# Designing a minibinder for a thioredoxin-like protein

Our target is a thioredoxin-like fold domain-containing protein from Rhodobacterales.

Target sequence: MRILLKSLTFFTLALFLSSNFLNAADKFNLIYVEQQGCIYCEIWDEELSAIYPKTDEGNFAPLVRVDISEYEEKIEFVNPVVFTPTFILTKNLREIARIEGYIGDDLFWGMLEVVLKRETNFDEDLIKVNE

Starting binder sequence: MSEEDRDLYERVLRSFRDLDSPEQWRAAEAQADLIAELAADEGDDELRELIREFFERFPGLDPENAEDRARLREALDEMLASR

Computed backbone of the complex, before any changes:
Amino acid sequence: MRILLKSLTFFTLALFLSSNFLNAADKFNLIYVEQQGCIYCEIWDEELSAIYPKTDEGNFAPLVRVDISEYEEKIEFVNPVVFTPTFILTKNLREIARIEGYIGDDLFWGMLEVVLKRETNFDEDLIKVNE
Amino acid sequence: MSEEDRDLYERVLRSFRDLDSPEQWRAAEAQADLIAELAADEGDDELRELIREFFERFPGLDPENAEDRARLREALDEMLASR
Repeated sequence: MRILLKSLTFFTLALFLSSNFLNAADKFNLIYVEQQGCIYCEIWDEELSAIYPKTDEGNFAPLVRVDISEYEEKIEFVNPVVFTPTFILTKNLREIARIEGYIGDDLFWGMLEVVLKRETNFDEDLIKVNE
Repeated sequence: MSEEDRDLYERVLRSFRDLDSPEQWRAAEAQADLIAELAADEGDDELRELIREFFERFPGLDPENAEDRARLREALDEMLASR
């Protein structure tokens, strides 16, 4: 009888600890798929690469650079990446949206805001951070 | 559909006036398709139909062909002016 009581206590403690880990926040990233010699990748880098990590969008979804020839199998893409640059919004390493190409900074921010609003709680997390 | 989403769509359409490369052309088309999906999800059939009409009016345009670019610019100016 004492051995069974110790086993129940240990099992209850393990369940308690694992439930605490289940409340961890989702992790978002913006996967920037690039390649050498990509003209519009170079333009994005010149215009936005130093700015992006300083924005609310960049803090919410940190940039991860990936070469189109070497991209990681750990990231679940919905479709193959067929040109560069391509920006893939991931939630816990799974693709949830993508922005294909770069045709100017105004469109980049507009498209990113649309996918963040639709696919994430970005606007809700922004409110919490500013409180 | 929000006024911001319609403004984004018009900016995507305007970008087609200045496209010089197949890569830029594919980028603009993919971004227009994303906006069309969002409009359909929110039941904005009017925006979805405008995007469909644009691509149906100009099938097989060659962005490296100067005559095709001029026709596209003229049509876009007419479409955007009517709004």

The structures and binding effects here are all predictions, and experiments might show something different.

## Helix 2 and the target's Met111 and Arg118

We begin with L34I, in the binder's second helix, where Leu34 rests against the target's Met111. The predicted call is weaker binding than the starting design. No reliable pose emerges for this variant, so we have no contacts to explain why.

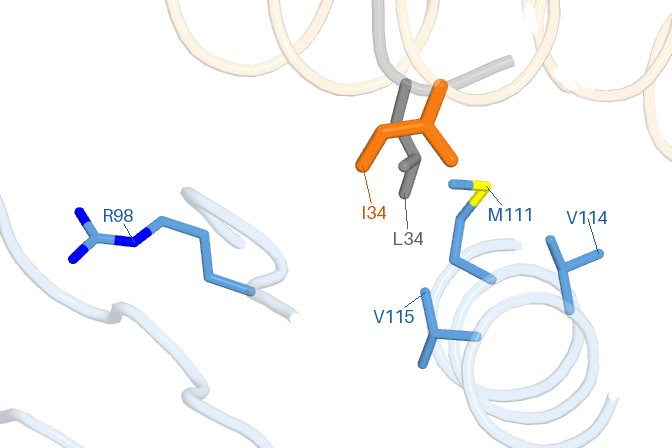
L34I, with the old side chain in gray, the new one in orange, and the target's Arg98, Met111, Val114 and Val115 in blue. In every panel, a dashed line is a polar contact in that particular model; the text counts only contacts that most of the models share.

One turn along, L38Y replaces a leucine that touches the target's Arg118. This replacement is predicted to be strongly affinity-enhancing, and we carry it forward. Tyr38 lies against the target's Val114, Val115, Arg118 and Glu119, and hydrogen-bonds to that glutamate. Tyrosine probably suits this mixed patch by offering a ring to the valines and a hydroxyl to the acid. The binder's first helix also gains contacts, including a salt bridge from Asp5 to the target's Lys117.

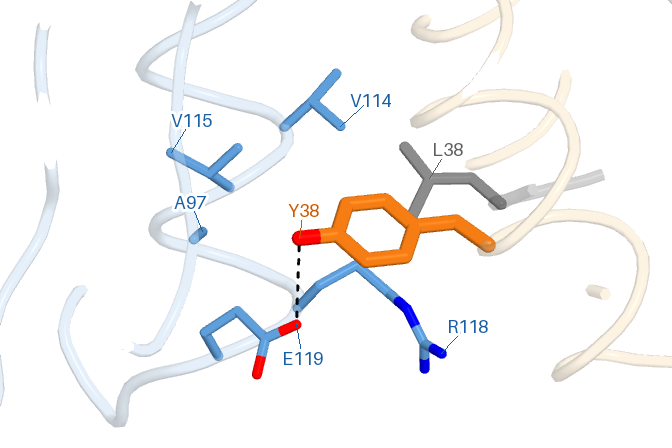
L38Y beside the target's Val114, Val115, Arg118 and Glu119.

## Around the target's Val114

Now take L8H, in helix 1, where Leu8 touches the target's Glu113 and Val114. Swapping in histidine is expected to leave a weaker binder than the best design so far. His8 finds no lasting partner, the pose moves, and salt bridges to the target's Glu113 and Lys117 disappear. A polar ring may fit poorly where leucine sat.

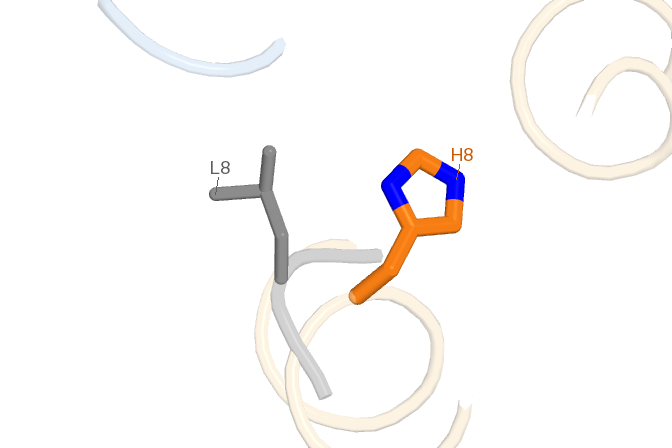
L8H, with the old binder overlaid on the new pose and no target residue near enough to draw.

What about L34Y? In the best design so far, Leu34 only grazes the target's Arg98, Met111 and Val115. The variant's modelled affinity appears lower. Yet Tyr34 reaches the target's Met111, Val114, Val115 and Arg118, and hydrogen-bonds to Glu119. The binder's Tyr38 meanwhile loses Val115, so the two tyrosines may be competing for one patch.

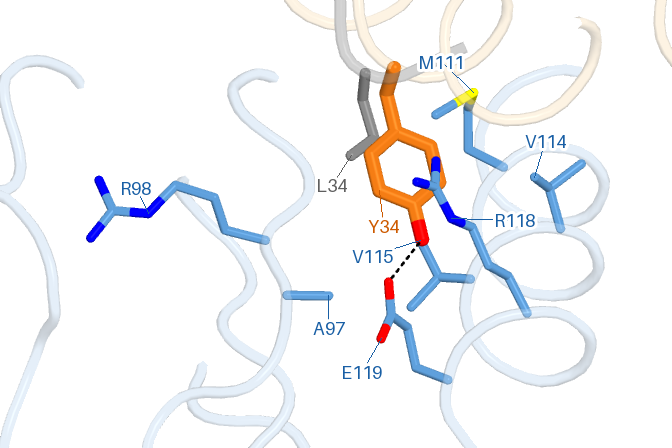
L34Y among the target's Met111, Val114, Val115, Arg118 and Glu119.

## Along helix 2, from Glu100 to Glu119 of the target

Next, A30L enlarges a binder alanine that sits against the target's Glu100. The computed verdict is improved binding, so A30L joins L38Y. Leu30 touches the same glutamate, and the contacts alone don't explain the gain. Perhaps leucine's shape covers the nonpolar stem of that side chain more snugly.

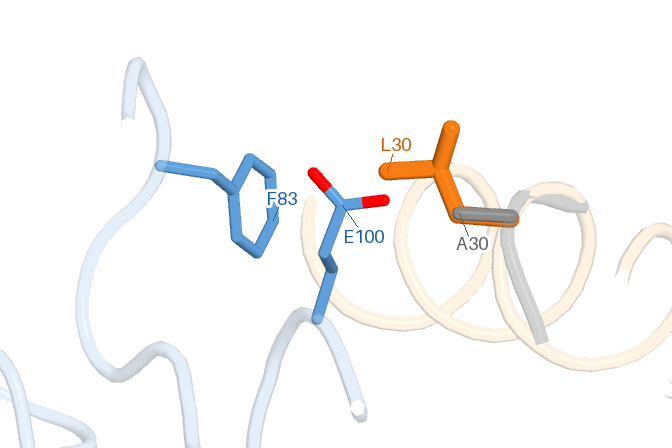
A30L beside the target's Phe83 and Glu100.

R26P+L30F changes two binder residues: Arg26, which touches the target's Phe83, and Leu30, which touches its Glu100. The pair is predicted to be strongly affinity-reducing. Pro26 has no stable contact, while Phe30 meets the target's Arg98 and Glu100. Proline can disturb a helix, but this trial alone cannot divide the blame.

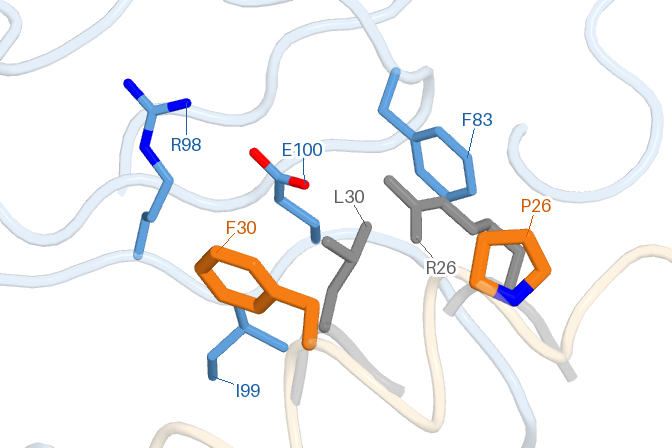
R26P+L30F with the target's Phe83, Arg98, Ile99 and Glu100.

Y38P replaces the binder tyrosine that spans the target's Val114, Val115, Arg118 and Glu119. With proline swapped in, we get a far weaker predicted binder. Pro38 keeps only Arg118, the hydrogen bond is gone, and the pose changes. Losing the ring and straining the helix probably both matter.

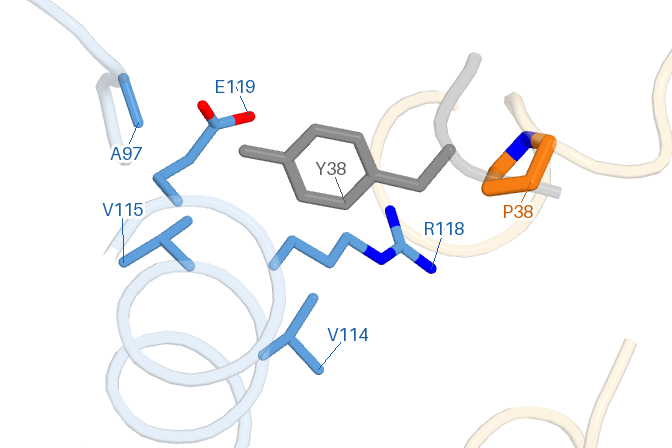
Y38P facing the target's Val114, Val115, Arg118 and Glu119.

Q31L+Y38S changes that tyrosine along with the binder's Gln31, which touches the target's Ile99 and Met111 and hydrogen-bonds to the backbone of Glu100 and Gly101. Computed affinity seems far lower than for the best design so far. The variant cannot be placed with confidence. Leucine's side chain cannot make those hydrogen bonds, and serine lacks tyrosine's reach, so either could contribute.

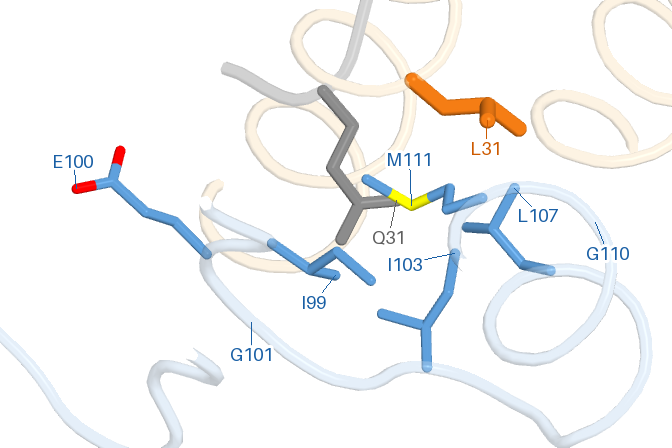
Q31L near the target's Ile99, Glu100, Gly101 and Met111.

We return to L34I, now alongside Leu30 and Tyr38, with Leu34 just brushing the target's Arg98, Met111 and Val115. The predicted call is essentially unchanged binding, and we keep leucine. Ile34 settles against Met111. The same replacement hurt the starting design, which suggests that its effect depends on the surrounding interface.

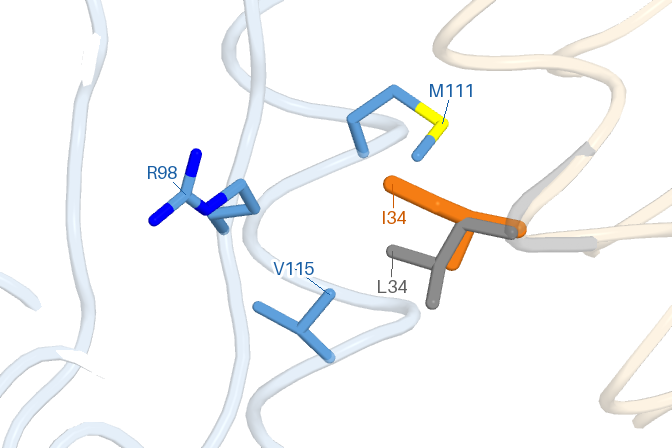
L34I beside the target's Arg98, Met111 and Val115.

## Nonpolar side chains on both helices

Back in helix 1, L8F replaces the leucine lying against the target's Glu113 and Val114. The prediction marks it as sharply affinity-reducing. Phe8 touches the target's Gly110 instead, and the binder's Tyr9, Arg11 and Val12 each lose a contact. The bulky ring may keep the helix from seating as before.

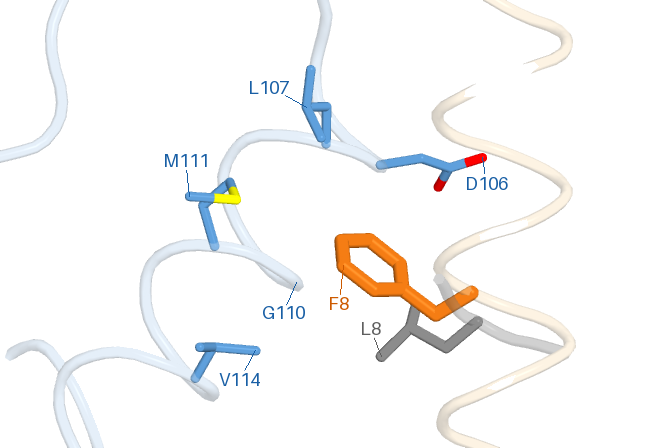
L8F near the target's Leu107, Gly110, Met111 and Val114, with the old binder overlaid on the new pose.

L8I+A28V changes the same leucine together with the binder's Ala28, which scarcely reaches the target's Ile103. Swapping in both is expected to leave a much weaker binder. Ile8 meets the target's Gly110 and Val114, and Val28 meets Ile103. The binder's Tyr9, Arg11 and Val12 lose the same contacts as with L8F. That hints at a need for leucine's shape, although Val28 could share responsibility.

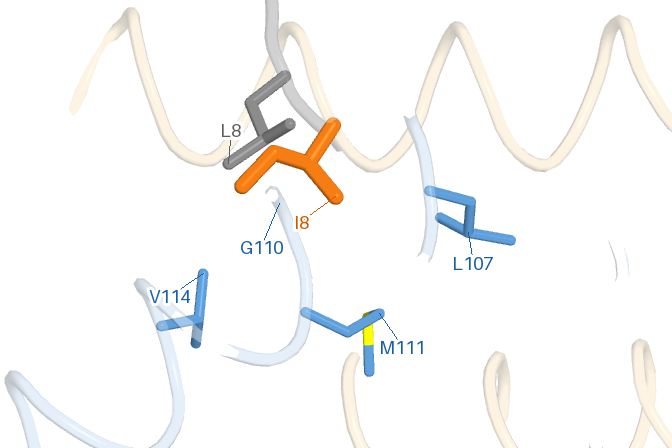
L8I near the target's Leu107, Gly110, Met111 and Val114, with the old binder superimposed on the new pose.

Now we see L30F alone, replacing the binder leucine on the target's Glu100. Its modelled affinity appears lower than that of the best design so far. Phe30 touches the target's Phe83 and Glu100, but the binder's Gln24 no longer rests on the target's Ile103. A rigid ring may fit less comfortably than leucine. The loss is smaller than with R26P+L30F, suggesting that proline adds its own penalty there.

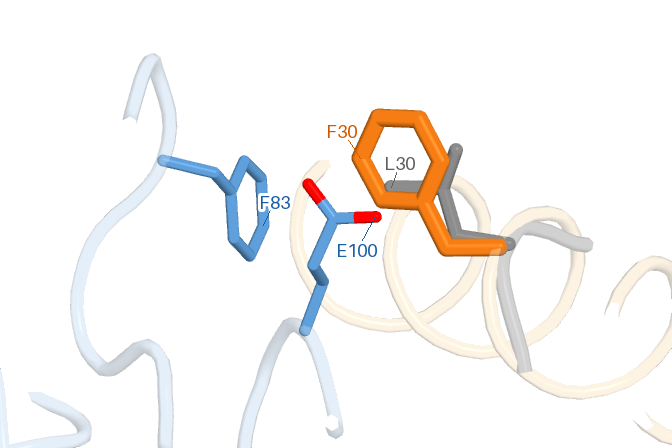
L30F beside the target's Phe83 and Glu100.

## The polar residues of helix 1

D5E+R11E alters two salt bridges, from Asp5 to the target's Lys117 and from Arg11 to its Glu113. The computed verdict is greatly weakened binding. The pose moves, Glu5 holds no regular contact, and Glu11 only skims the target's Ile103. Reversing a charge opposite Glu113 could be repulsive, but neither replacement is tested alone.

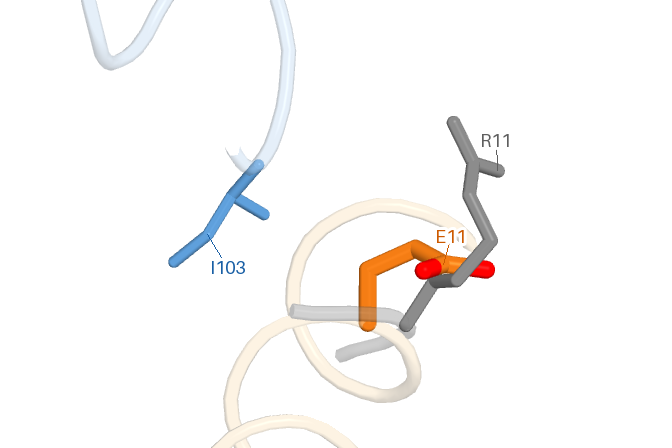
R11E and the target's Ile103, with the old binder overlaid on the new pose.

Y9M replaces a binder tyrosine that leans on the target's Val114. It is predicted to be about affinity-neutral, so Tyr9 stays. Met9 has no persistent contact, and the salt bridges from the binder's Asp5 and Arg11 vanish. However, Leu8 picks up the target's Gly110 and Met111, and Gln24 hydrogen-bonds to the backbone of its Tyr102. These gains may compensate, so those bridges don't look indispensable.

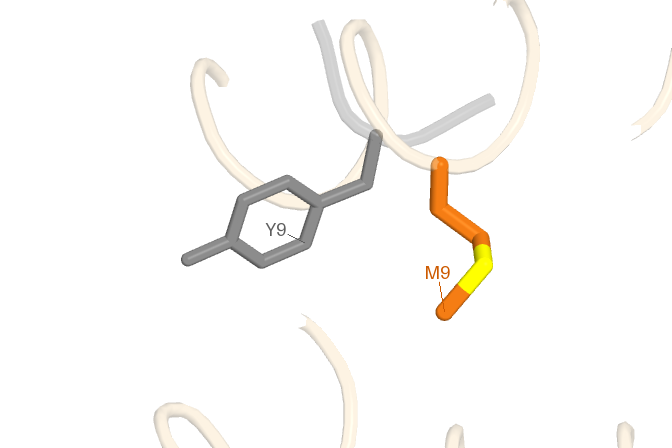
Y9M, with the old binder superimposed on the new pose and no target residue within drawing range.

E4Q removes the charge from the binder's Glu4, which lightly touches the target's Lys117. Swapping in glutamine is expected to give a weaker binder. Gln4 touches that lysine just as lightly, so the contacts offer no explanation. One possibility is the loss of a longer-range attraction between opposite charges.

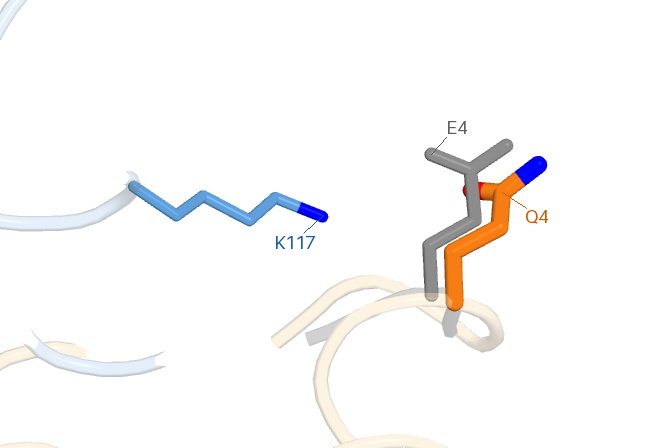
E4Q beside the target's Lys117.

E4Q+D5T neutralizes both binder acids near the target's Lys117, the glancing Glu4 and the salt-bridged Asp5. Predicted affinity seems lower than for the best design so far. Gln4 now rests on the target's Val114, while Thr5 has no stable partner. Lost attraction is again plausible, but E4Q alone also costs something, so we can't assign a separate penalty to D5T.

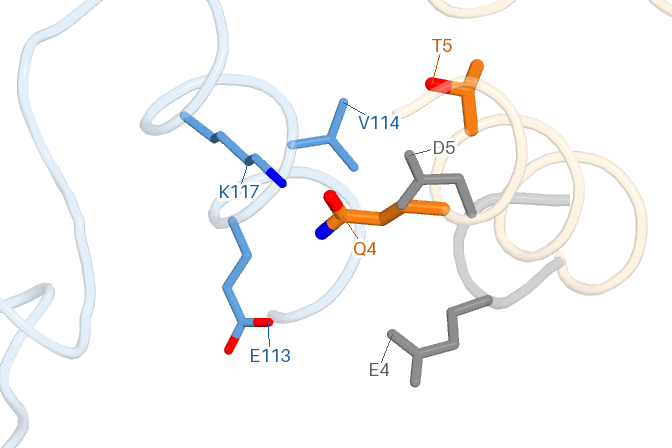
E4Q+D5T near the target's Glu113, Val114 and Lys117, with the old binder overlaid on the new pose.

## The middle and edges of the interface

In D7E+Q31N, the binder's Asp7 starts with no regular target contact, whereas Gln31 touches the target's Ile99 and Met111 and bonds to the backbone of Glu100 and Gly101. The predicted call is improved binding, and both replacements go forward. Glu7 still has no steady partner. Asn31 keeps the backbone hydrogen bond to Glu100 and lies against that residue and Met111. Elsewhere, the binder's Ser15, Gln24 and Leu30 gain contacts with the target's Asp106, Tyr102 and Phe83, respectively. The shorter amide may let its neighbors settle better, though we cannot credit either replacement alone.

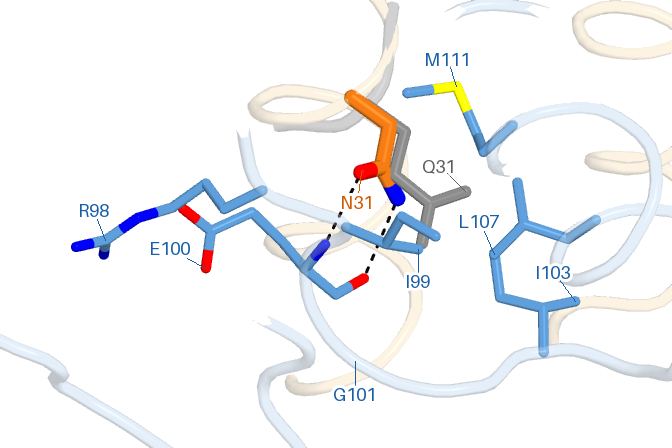
Q31N among the target's Ile99, Glu100, Gly101 and Met111.

A40G changes a helix 2 alanine that has no consistent contact with the target. It is computed to be strongly affinity-reducing. Gly40 has no such contact either, yet the pose moves, and helix 1 loses contacts with the target's Glu113, Val114 and Lys117. Glycine's flexibility probably destabilizes helix 2, with consequences across the interface.

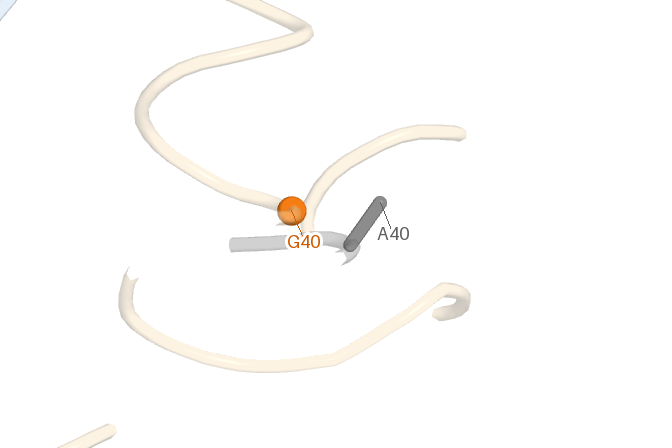
A40G, with the old binder overlaid on the new pose and no target residue close enough to show.

Y38K replaces the binder tyrosine that touches the target's Val114 and Arg118 and hydrogen-bonds to Glu119. Swapping in lysine is predicted to leave a weaker binder. Lys38 forms a salt bridge with Glu119 and still touches Arg118, but it gives up Val114 and brings two positive charges together. The new bridge apparently cannot cover those costs.

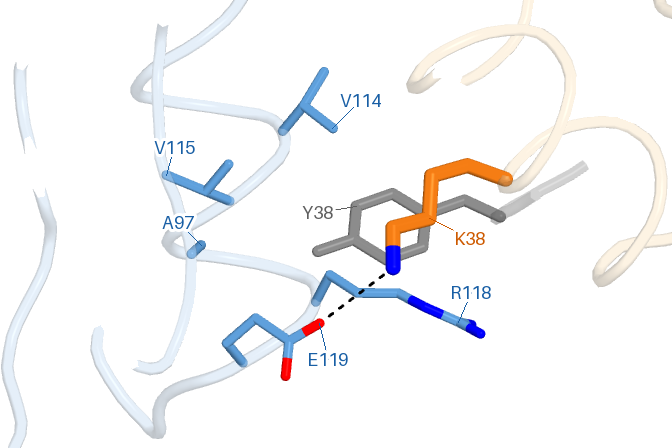
Y38K beside the target's Val114, Val115, Arg118 and Glu119.

## The whole interface

The best design overall carries D7E+A30L+Q31N+L38Y. It is predicted to bind far better than the starting design, and its interface is modelled with confidence.

Final binder sequence: MSEEDRELYERVLRSFRDLDSPEQWRAAELNADLIAEYAADEGDDELRELIREFFERFPGLDPENAEDRARLREALDEMLASR

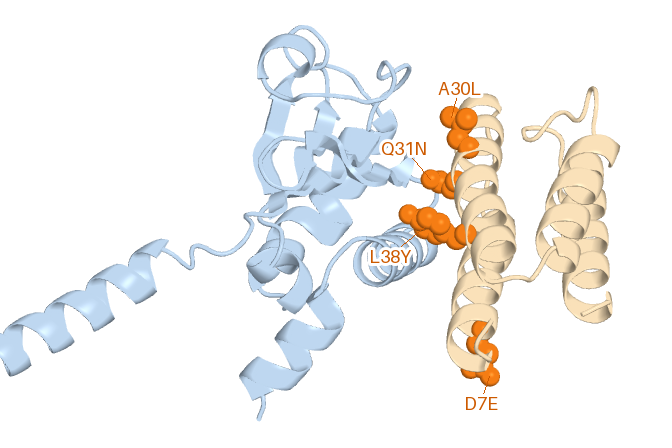
The final complex, with the target in pale blue, the binder in pale orange, and the side chains changed by D7E+A30L+Q31N+L38Y as orange spheres.

So what does this target want? On the binder's helix 2, the predictions favor tyrosine at 38, covering the target's Val114 and Arg118 while hydrogen-bonding to Glu119. They favor leucine over alanine or phenylalanine at 30, beside the target's Phe83 and Glu100. At 31 they favor an amide that reaches the target's backbone, with asparagine doing best in the company of Glu7.

On helix 1, the predictions favor leucine at 8, against the target's Gly110, Glu113 and Val114, and an acid at 4, near its Lys117. The binder's Asp5 and Arg11 add salt bridges, though other contacts may stand in for them. Positions 9 and 34 allow some freedom, accepting methionine and, once Leu30 and Tyr38 are present, isoleucine.

The predictions argue against rings at binder positions 8, 30 and 34, a positive charge at 38, and proline or glycine where they were tried in helix 2, even at a position with no lasting contact with the target.